The binder covered a patch formed by two helices and their neighbouring loops on the response regulatory domain of RpfG, a cyclic di-GMP phosphodiesterase from Xanthomonas campestris pv. campestris. This surface had a largely nonpolar centre, with lysine and arginine side chains along one edge.

Target sequence: NIVIVDDQMSARTMLRHVIEDIAPELKVYDFGDPLDALSWCEAGRVDLLLLDYRMPGMDGLEFARRLRRLPSHRDIPIILITIVGDEPIRQAALEAGVIDFLVKPIRPRELRARCSNLL

Starting minibinder, 63 residues: SEEEDEKEFKFLQRVGVILIKEAKKAGMKKKDIIRLVINLIRDFFPEDKKEEAFKFFLKIINQ

Predicted structure:
């Protein structure tokens, strides 16, 4: 199962289609609301999390910290999606258990390569 | 390569068309669909392709 958390419909649609194009057998779940996503992740199995950093209400750093409090979710690969200028949060994100970063604009071939390496 | 870049651009255009069609089916107003397209282009299209992409998507929105 691959989980996408991003408040932007355009991002959720594009990310879903890239994943489905490379691995149509994978189940993709996308969420615009980080609280809904967190509840789902607590109850389900997650093989990879694509997580936007800048979201209203709960940013991706806080999301990652909350997810990592659950022992069963400590090893889930998390890729944090950022923009140019977000570099200062990278150390805190690594400490929160994020394993990789994607900086917008995101090339589909880059997303494919990173996801393939983690799956 | 230029061939891989063109294939990727075509893929991005195809997903953008899907996004627009879904937004129209959901009853979104034109101004909100344009906002979705602007966000898509900002986040996924290389700088040198953004103007071409916007013109392409604007045609689709207006159909």
């Amino acid at each position: 199962n691959i989980v996408i958390v991003d408040d932007q419909m355009s991002a959720r649609t594009m990310l879903r289609h890239v994943i489905e194009d490379i691995a149509p057998e994978l189940k993709v779940y996308d969420f615009g609301d980080p609280l809904d996503a967190l509840s789902w992740c607590e109850a389900g199995r997650v093989d990879l999390l694509l997580l936007d950093y800048r979201m209203p209400g709960m940013d991706g750093l806080e999301f990652a910290r909350r997810l990592r409090r659950l022992p069963s979710h400590r090893d889930i690969p998390i890729i944090l999606i950022t923009i140019v200028g977000d570099e200062p949060i990278r150390q805190a994100a690594l400490e929160a258990g994020v394993i990789d970063f994607l900086v917008k604009p995101i090339r589909p071939r880059e997303l494919r390569a990173r996801c393939s390496n983690l799956l | 390569s230029e061939e891989e870049d063109e294939k990727e651009f075509k893929f991005l255009q195809r997903v953008g068309v899907i996004l627009i069609k879904e937004a129209k089916k959901a009853g979104m107003k034109k101004k909100d669909i344009i906002r979705l397209v602007i966000n898509l282009i900002r986040d996924f299209f290389p700088e040198d392709k953004k103007e071409e992409a916007f013109k392409f998507f604007l045609k689709i929105i207006n159909q």

The binding effects described here, like the structures behind them, were computed rather than measured. Each step changed the parent sequence, meaning the best design up to that point. Residues belong to the binder unless marked as the target's.

## Step 1: positions 11 and 42

Phe11→Leu/Arg42→Trp drew a predicted call of far worse. On the binder's first helix, Phe11 had rested against target His17, Val18, Asp21 and Pro108, and the smaller leucine kept only the last two. On the second helix, Trp42 removed a positive charge near target Lys104 but only grazed target Pro105. Losing the phenyl ring was a plausible cause, though neither change was tested alone.

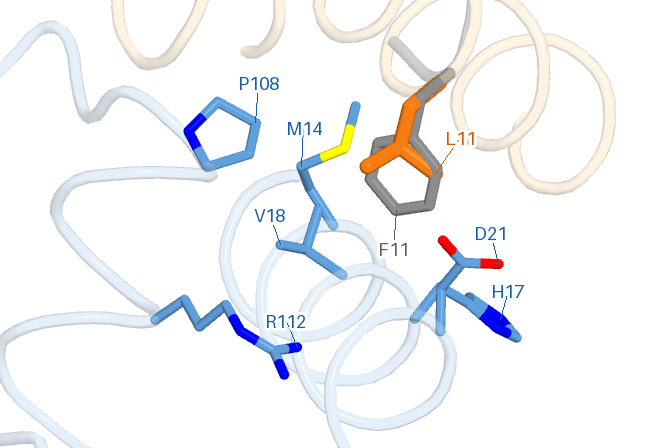
Phe11→Leu is shown with the old side chain in gray, the new in orange, and target residues, including His17, Val18, Asp21 and Pro108, in blue. Only one of the repeated predictions is pictured each time, with dashes for its possible hydrogen bonds; the text goes by what most predictions agree on, which may be fewer bonds.

## Step 2: position 22

Introducing Glu22→Gln left predicted binding essentially intact. This first-helix glutamate had brushed target Thr13, and the neutral amide lightly touched target Met9 and Thr13. The charge seemed to matter little, and the parent sequence stayed.

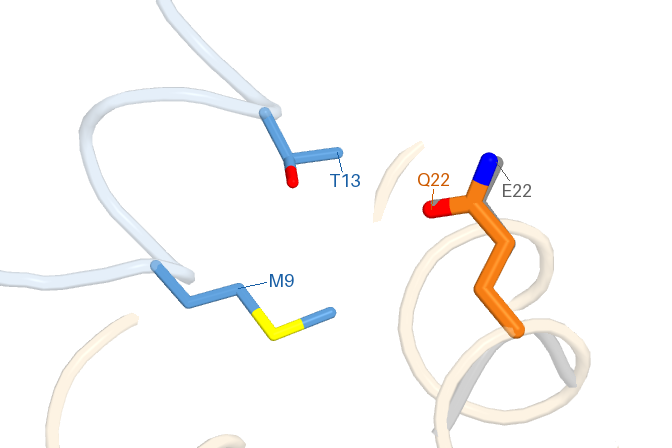
Glu22→Gln is shown beside target Met9 and Thr13.

## Step 3: positions 12 and 42

With Leu12→Tyr/Arg42→Leu, modelled binding came out weaker than for the parent sequence. Tyr12 kept leucine's contacts with target Met14 and Pro108 and added a hydrogen bond to the backbone of target Ile106, while Leu42 scarcely reached the target. However, Phe11, Val15 and Leu19 each lost some packing, suggesting that the bulky ring may have displaced the first helix.

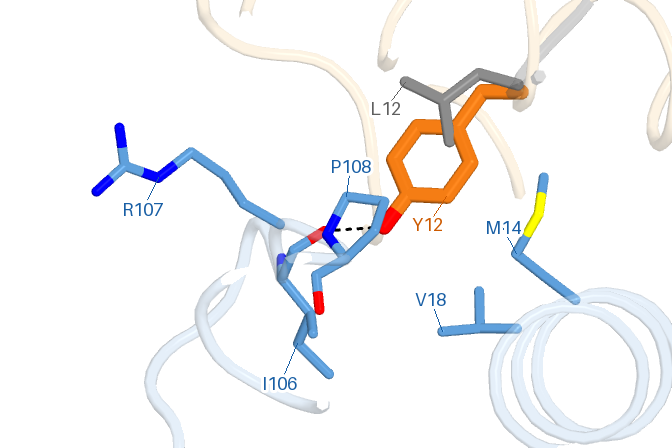
Leu12→Tyr is shown near target Met14, Ile106 and Pro108.

## Step 4: positions 40 and 43

The Leu40→His/Asp43→Glu variant was predicted to bind far more weakly. On the second helix, Leu40 had lain against target Ser10 and Met14, while Asp43 made a salt bridge with target Lys104 and a backbone-to-backbone hydrogen bond with target Ile106. The variant could not be placed reliably, so its contacts were unknown. A polar histidine beside methionine, or a longer acid, might have fitted poorly.

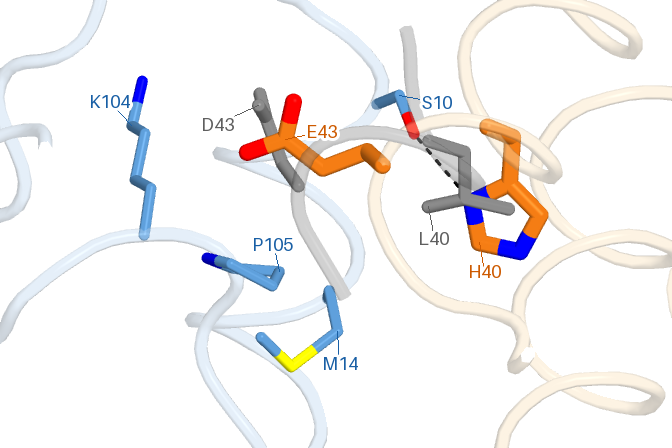
Leu40→His/Asp43→Glu is shown with target Ser10, Met14, Lys104 and Pro105.

## Step 5: positions 26 and 39

Given Ala26→Gln/Asn39→Asp, binding was expected to improve. Ala26 had made no consistent contact, whereas Gln26 just reached target Met9, against which Glu22 now also settled. Asp39 kept asparagine's light touch on target Ser10 but lost that on target Gln8. Better coverage of the methionine may have helped, but neither change could be credited separately. Both entered the parent sequence.

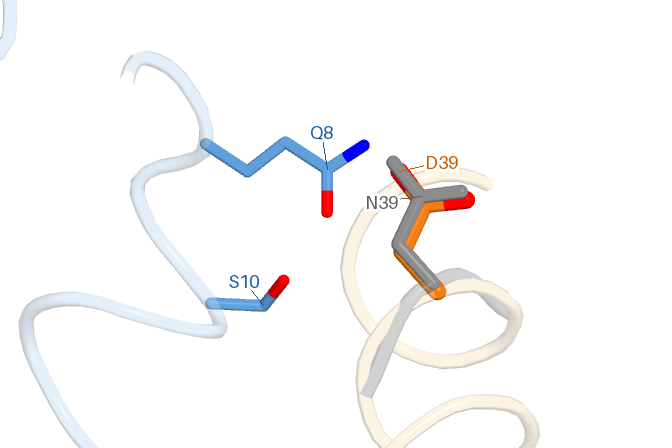
Asn39→Asp is shown beside target Gln8 and Ser10.

## Step 6: position 11

For Phe11→Trp, the computed call was worse. Tryptophan retained phenylalanine's partners, reached target Met14 and Arg112, and formed a hydrogen bond with target Asp21. Meanwhile, Leu40 lost its contact with target Met14. The larger ring may have made its gains at the expense of the surrounding fit, a reminder to look beyond the changed residue.

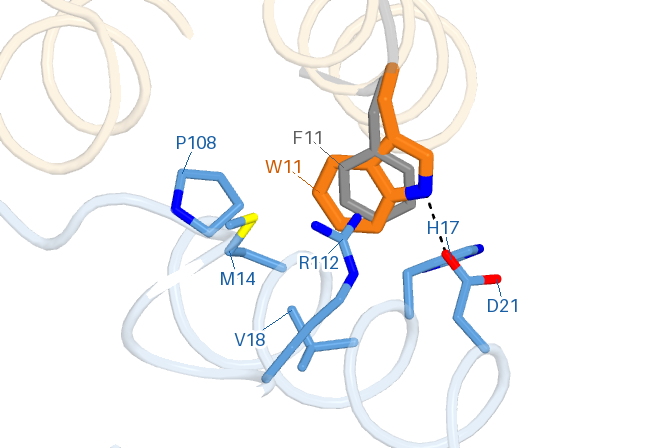
Phe11→Trp is shown among target Met14, His17, Asp21, Pro108 and Arg112.

## Step 7: positions 43 and 44

Introducing Asp43→Gln/Phe44→Leu sharply lowered predicted binding. Phe44 had nestled among target Ala11, Met14 and Ile106, and no dependable structure of the new complex emerged. Glutamine lacked the charge for a salt bridge with target Lys104, and leucine offered less nonpolar surface, so either could have contributed.

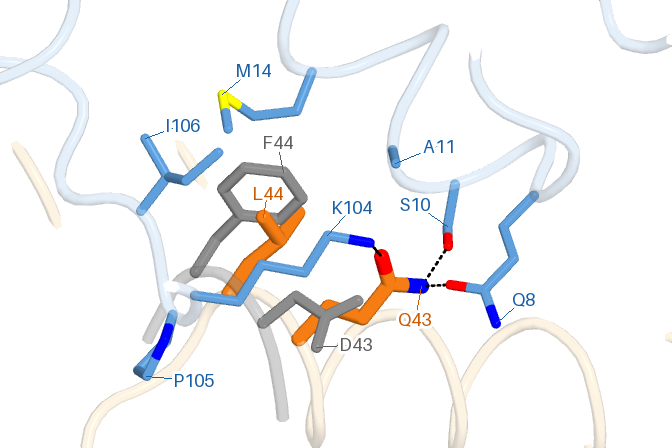
Asp43→Gln/Phe44→Leu is shown with target Ala11, Met14, Lys104 and Ile106.

## Step 8: positions 43 and 44

With Asp43→Ile/Phe44→Arg, computed binding came out far weaker than for the parent sequence. Again the binder's placement was too uncertain to read. Chemistry suggested a double mismatch, with a hydrocarbon where an acid had met target Lys104 and a charge where a ring had occupied a nonpolar site.

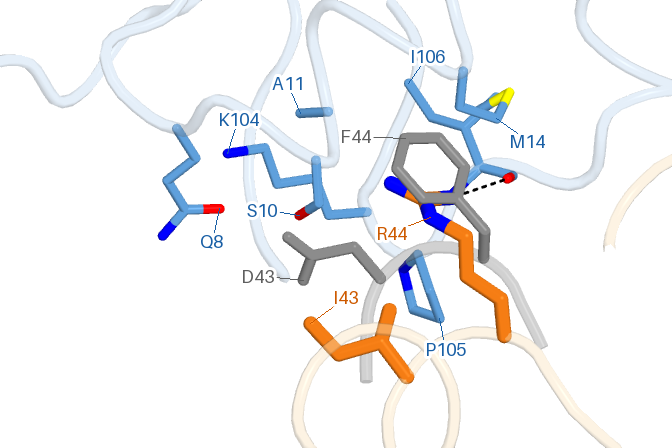
Asp43→Ile/Phe44→Arg is shown with target Ala11, Met14, Lys104 and Ile106.

## Step 9: position 4

The Glu4→Asp variant was predicted to bind on par with the parent sequence. Near the start of the first helix, either acid only skimmed target Arg109, so length probably mattered little. Glu22 also lost its packing against target Met9, without evident cost. The change was not kept.

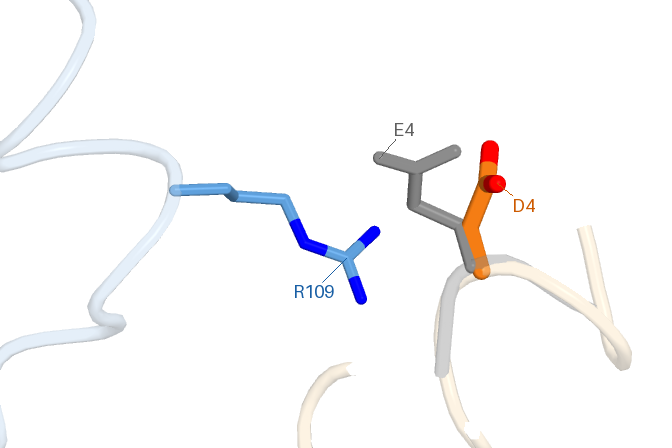
Glu4→Asp is shown beside target Arg109.

## Step 10: position 22

Given Glu22→Gln, now in the updated parent sequence, expected binding was about unaltered. Glutamate's packing against target Met9 gave way to glancing contacts with target Met9 and Thr13. This cast doubt on that packing as the explanation for step 5. Glu22 stayed.

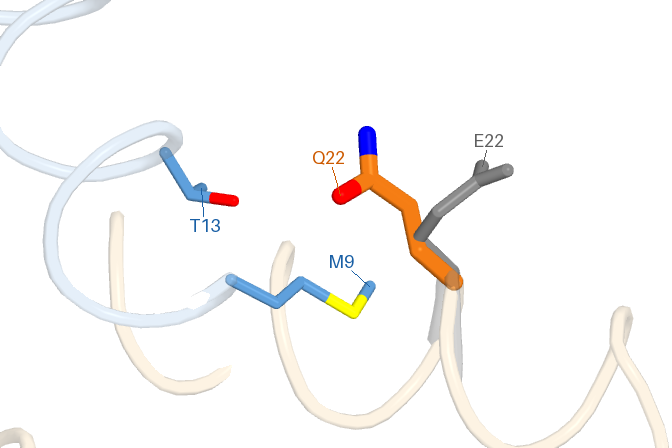
Glu22→Gln is shown next to target Met9 and Thr13.

## Step 11: position 12

Leu12→Ser received a predicted call of better. Leucine had pressed against target Met14 and Pro108, which serine hardly reached, while Glu8 regained the packing against target Arg107 and Arg109 seen in the starting design. A small side chain may have let the first helix seat more comfortably, a reading consistent with the tyrosine variant in step 3. Ser12 was carried forward.

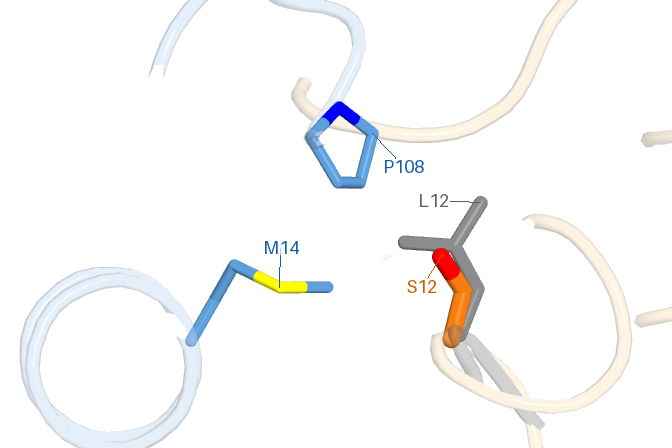
Leu12→Ser is shown beside target Met14 and Pro108.

## Step 12: positions 5 and 8

Introducing Asp5→Glu/Glu8→Ile greatly reduced modelled binding. Glu5 preserved aspartate's salt bridges with target Arg107 and Arg109. Ile8 still lay against target Pro108 and Arg109, but gave up glutamate's salt bridges to both arginines and its hydrogen bond to the backbone of target Arg109. Position 8 was therefore the likelier cause, although it was not changed alone.

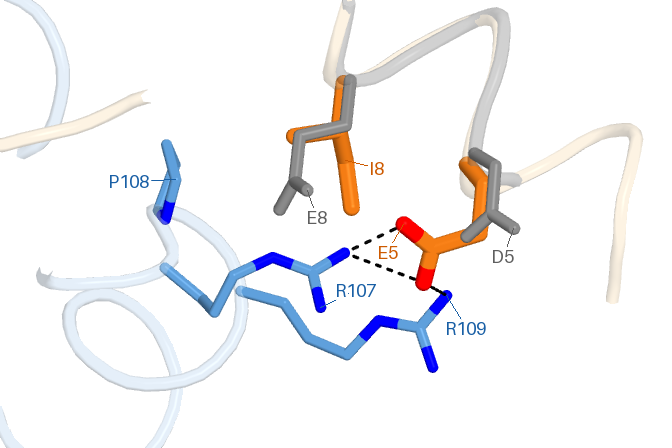
Asp5→Glu/Glu8→Ile is shown with target Arg107, Pro108 and Arg109.

## Step 13: positions 11 and 19

With Phe11→Leu/Leu19→Phe, predicted binding came out far weaker. As in step 1, Leu11 lost target His17 and Val18, and a new salt bridge from Arg14 to target Asp21 apparently did not compensate. Phe19 kept leucine's partners, but Leu36 lost target Met9. The repetition pointed toward Leu11 without clearing Phe19.

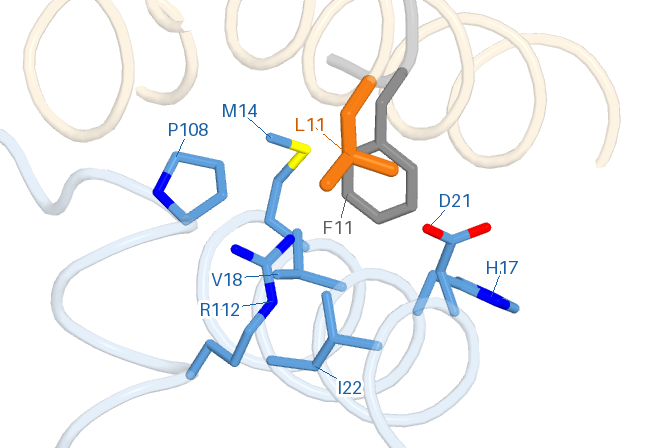
Phe11→Leu is shown among target His17, Val18, Asp21 and Pro108.

## Step 14: position 19

The Leu19→Ala variant was expected to bind much more weakly than the parent sequence. From the first helix, leucine had spanned target Met9, Ser10 and Thr13, whereas alanine reached only the threonine. Added contacts from Leu36 and Phe44 seemingly could not replace that coverage. Because this change came alone, it showed the value of position 19 directly.

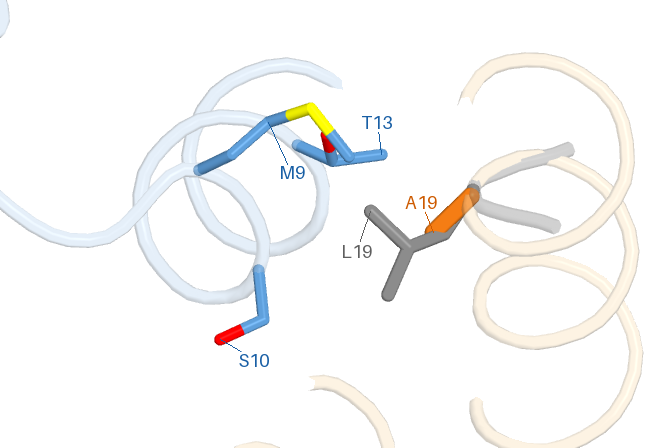
Leu19→Ala is shown with target Met9, Ser10 and Thr13.

## Step 15: positions 4 and 26

Given Glu4→Gln/Gln26→Arg, the prediction was for roughly unchanged binding. Position 4 traded a backbone hydrogen bond with target Arg109 for a faint contact. Arg26 lay more fully against target Met9 than glutamine had, but brought its positive charge near target Arg12. These effects may have been small or may have cancelled, and neither change was kept.

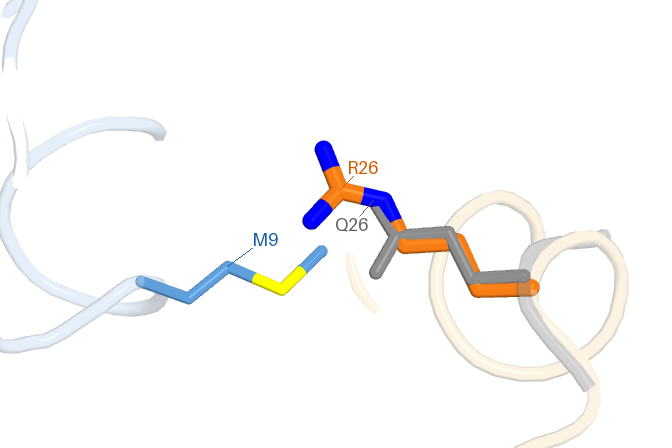
Gln26→Arg is shown beside target Met9.

## Step 16: positions 8 and 43

For Glu8→Asp/Asp43→Met, the modelled call was worse. The shorter Asp8 held on to target Arg109 and gained a salt bridge with target Arg112, but both it and Asp5 lost target Arg107. Met43 kept the backbone hydrogen bond with target Ile106 and added packing against target Gln8, Ser10 and Ala11, while forfeiting the salt bridge with target Lys104. The lost charge pairs plausibly outweighed the gains.

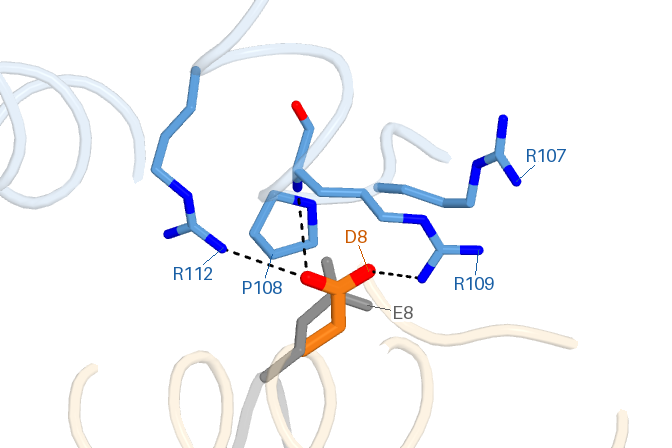
Glu8→Asp is shown with target Arg107, Pro108, Arg109 and Arg112.

## The resulting design and its lessons

The best design came from step 11 and carried Leu12→Ser/Ala26→Gln/Asn39→Asp. It was predicted to bind better than the starting design, and its interface was modelled with confidence.

Final sequence: SEEEDEKEFKFSQRVGVILIKEAKKQGMKKKDIIRLVIDLIRDFFPEDKKEEAFKFFLKIINQ

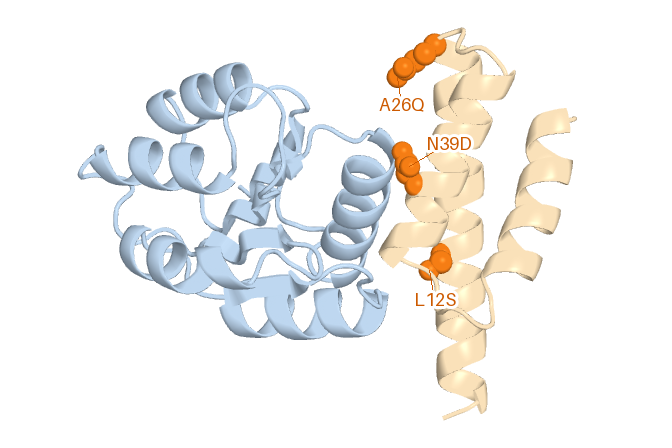
The whole final complex is shown with the target in pale blue, the binder in pale orange, and the side chains that differ from the start as orange spheres.

The predictions favored a closely fitted nonpolar centre. Phenylalanine suited position 11 better than tryptophan, leucine suited position 19 far better than alanine, and a small serine suited position 12 better than leucine. Leu40 and Phe44 covered target Met14, although they were changed only in pairs with position 43. Val15, Ile18 and Leu36 also lined the interface but went untested.

At the target's basic edge, the favored designs kept acids, with Asp5 and Glu8 facing target Arg107 and Arg109, and Asp43 facing target Lys104. Gln26 and Asp39 helped as a pair, while positions 4 and 22 tolerated similar polar residues. The predictions argued against removing those salt bridges, putting polar or charged groups at positions 40 and 44, and enlarging central side chains merely to add contacts.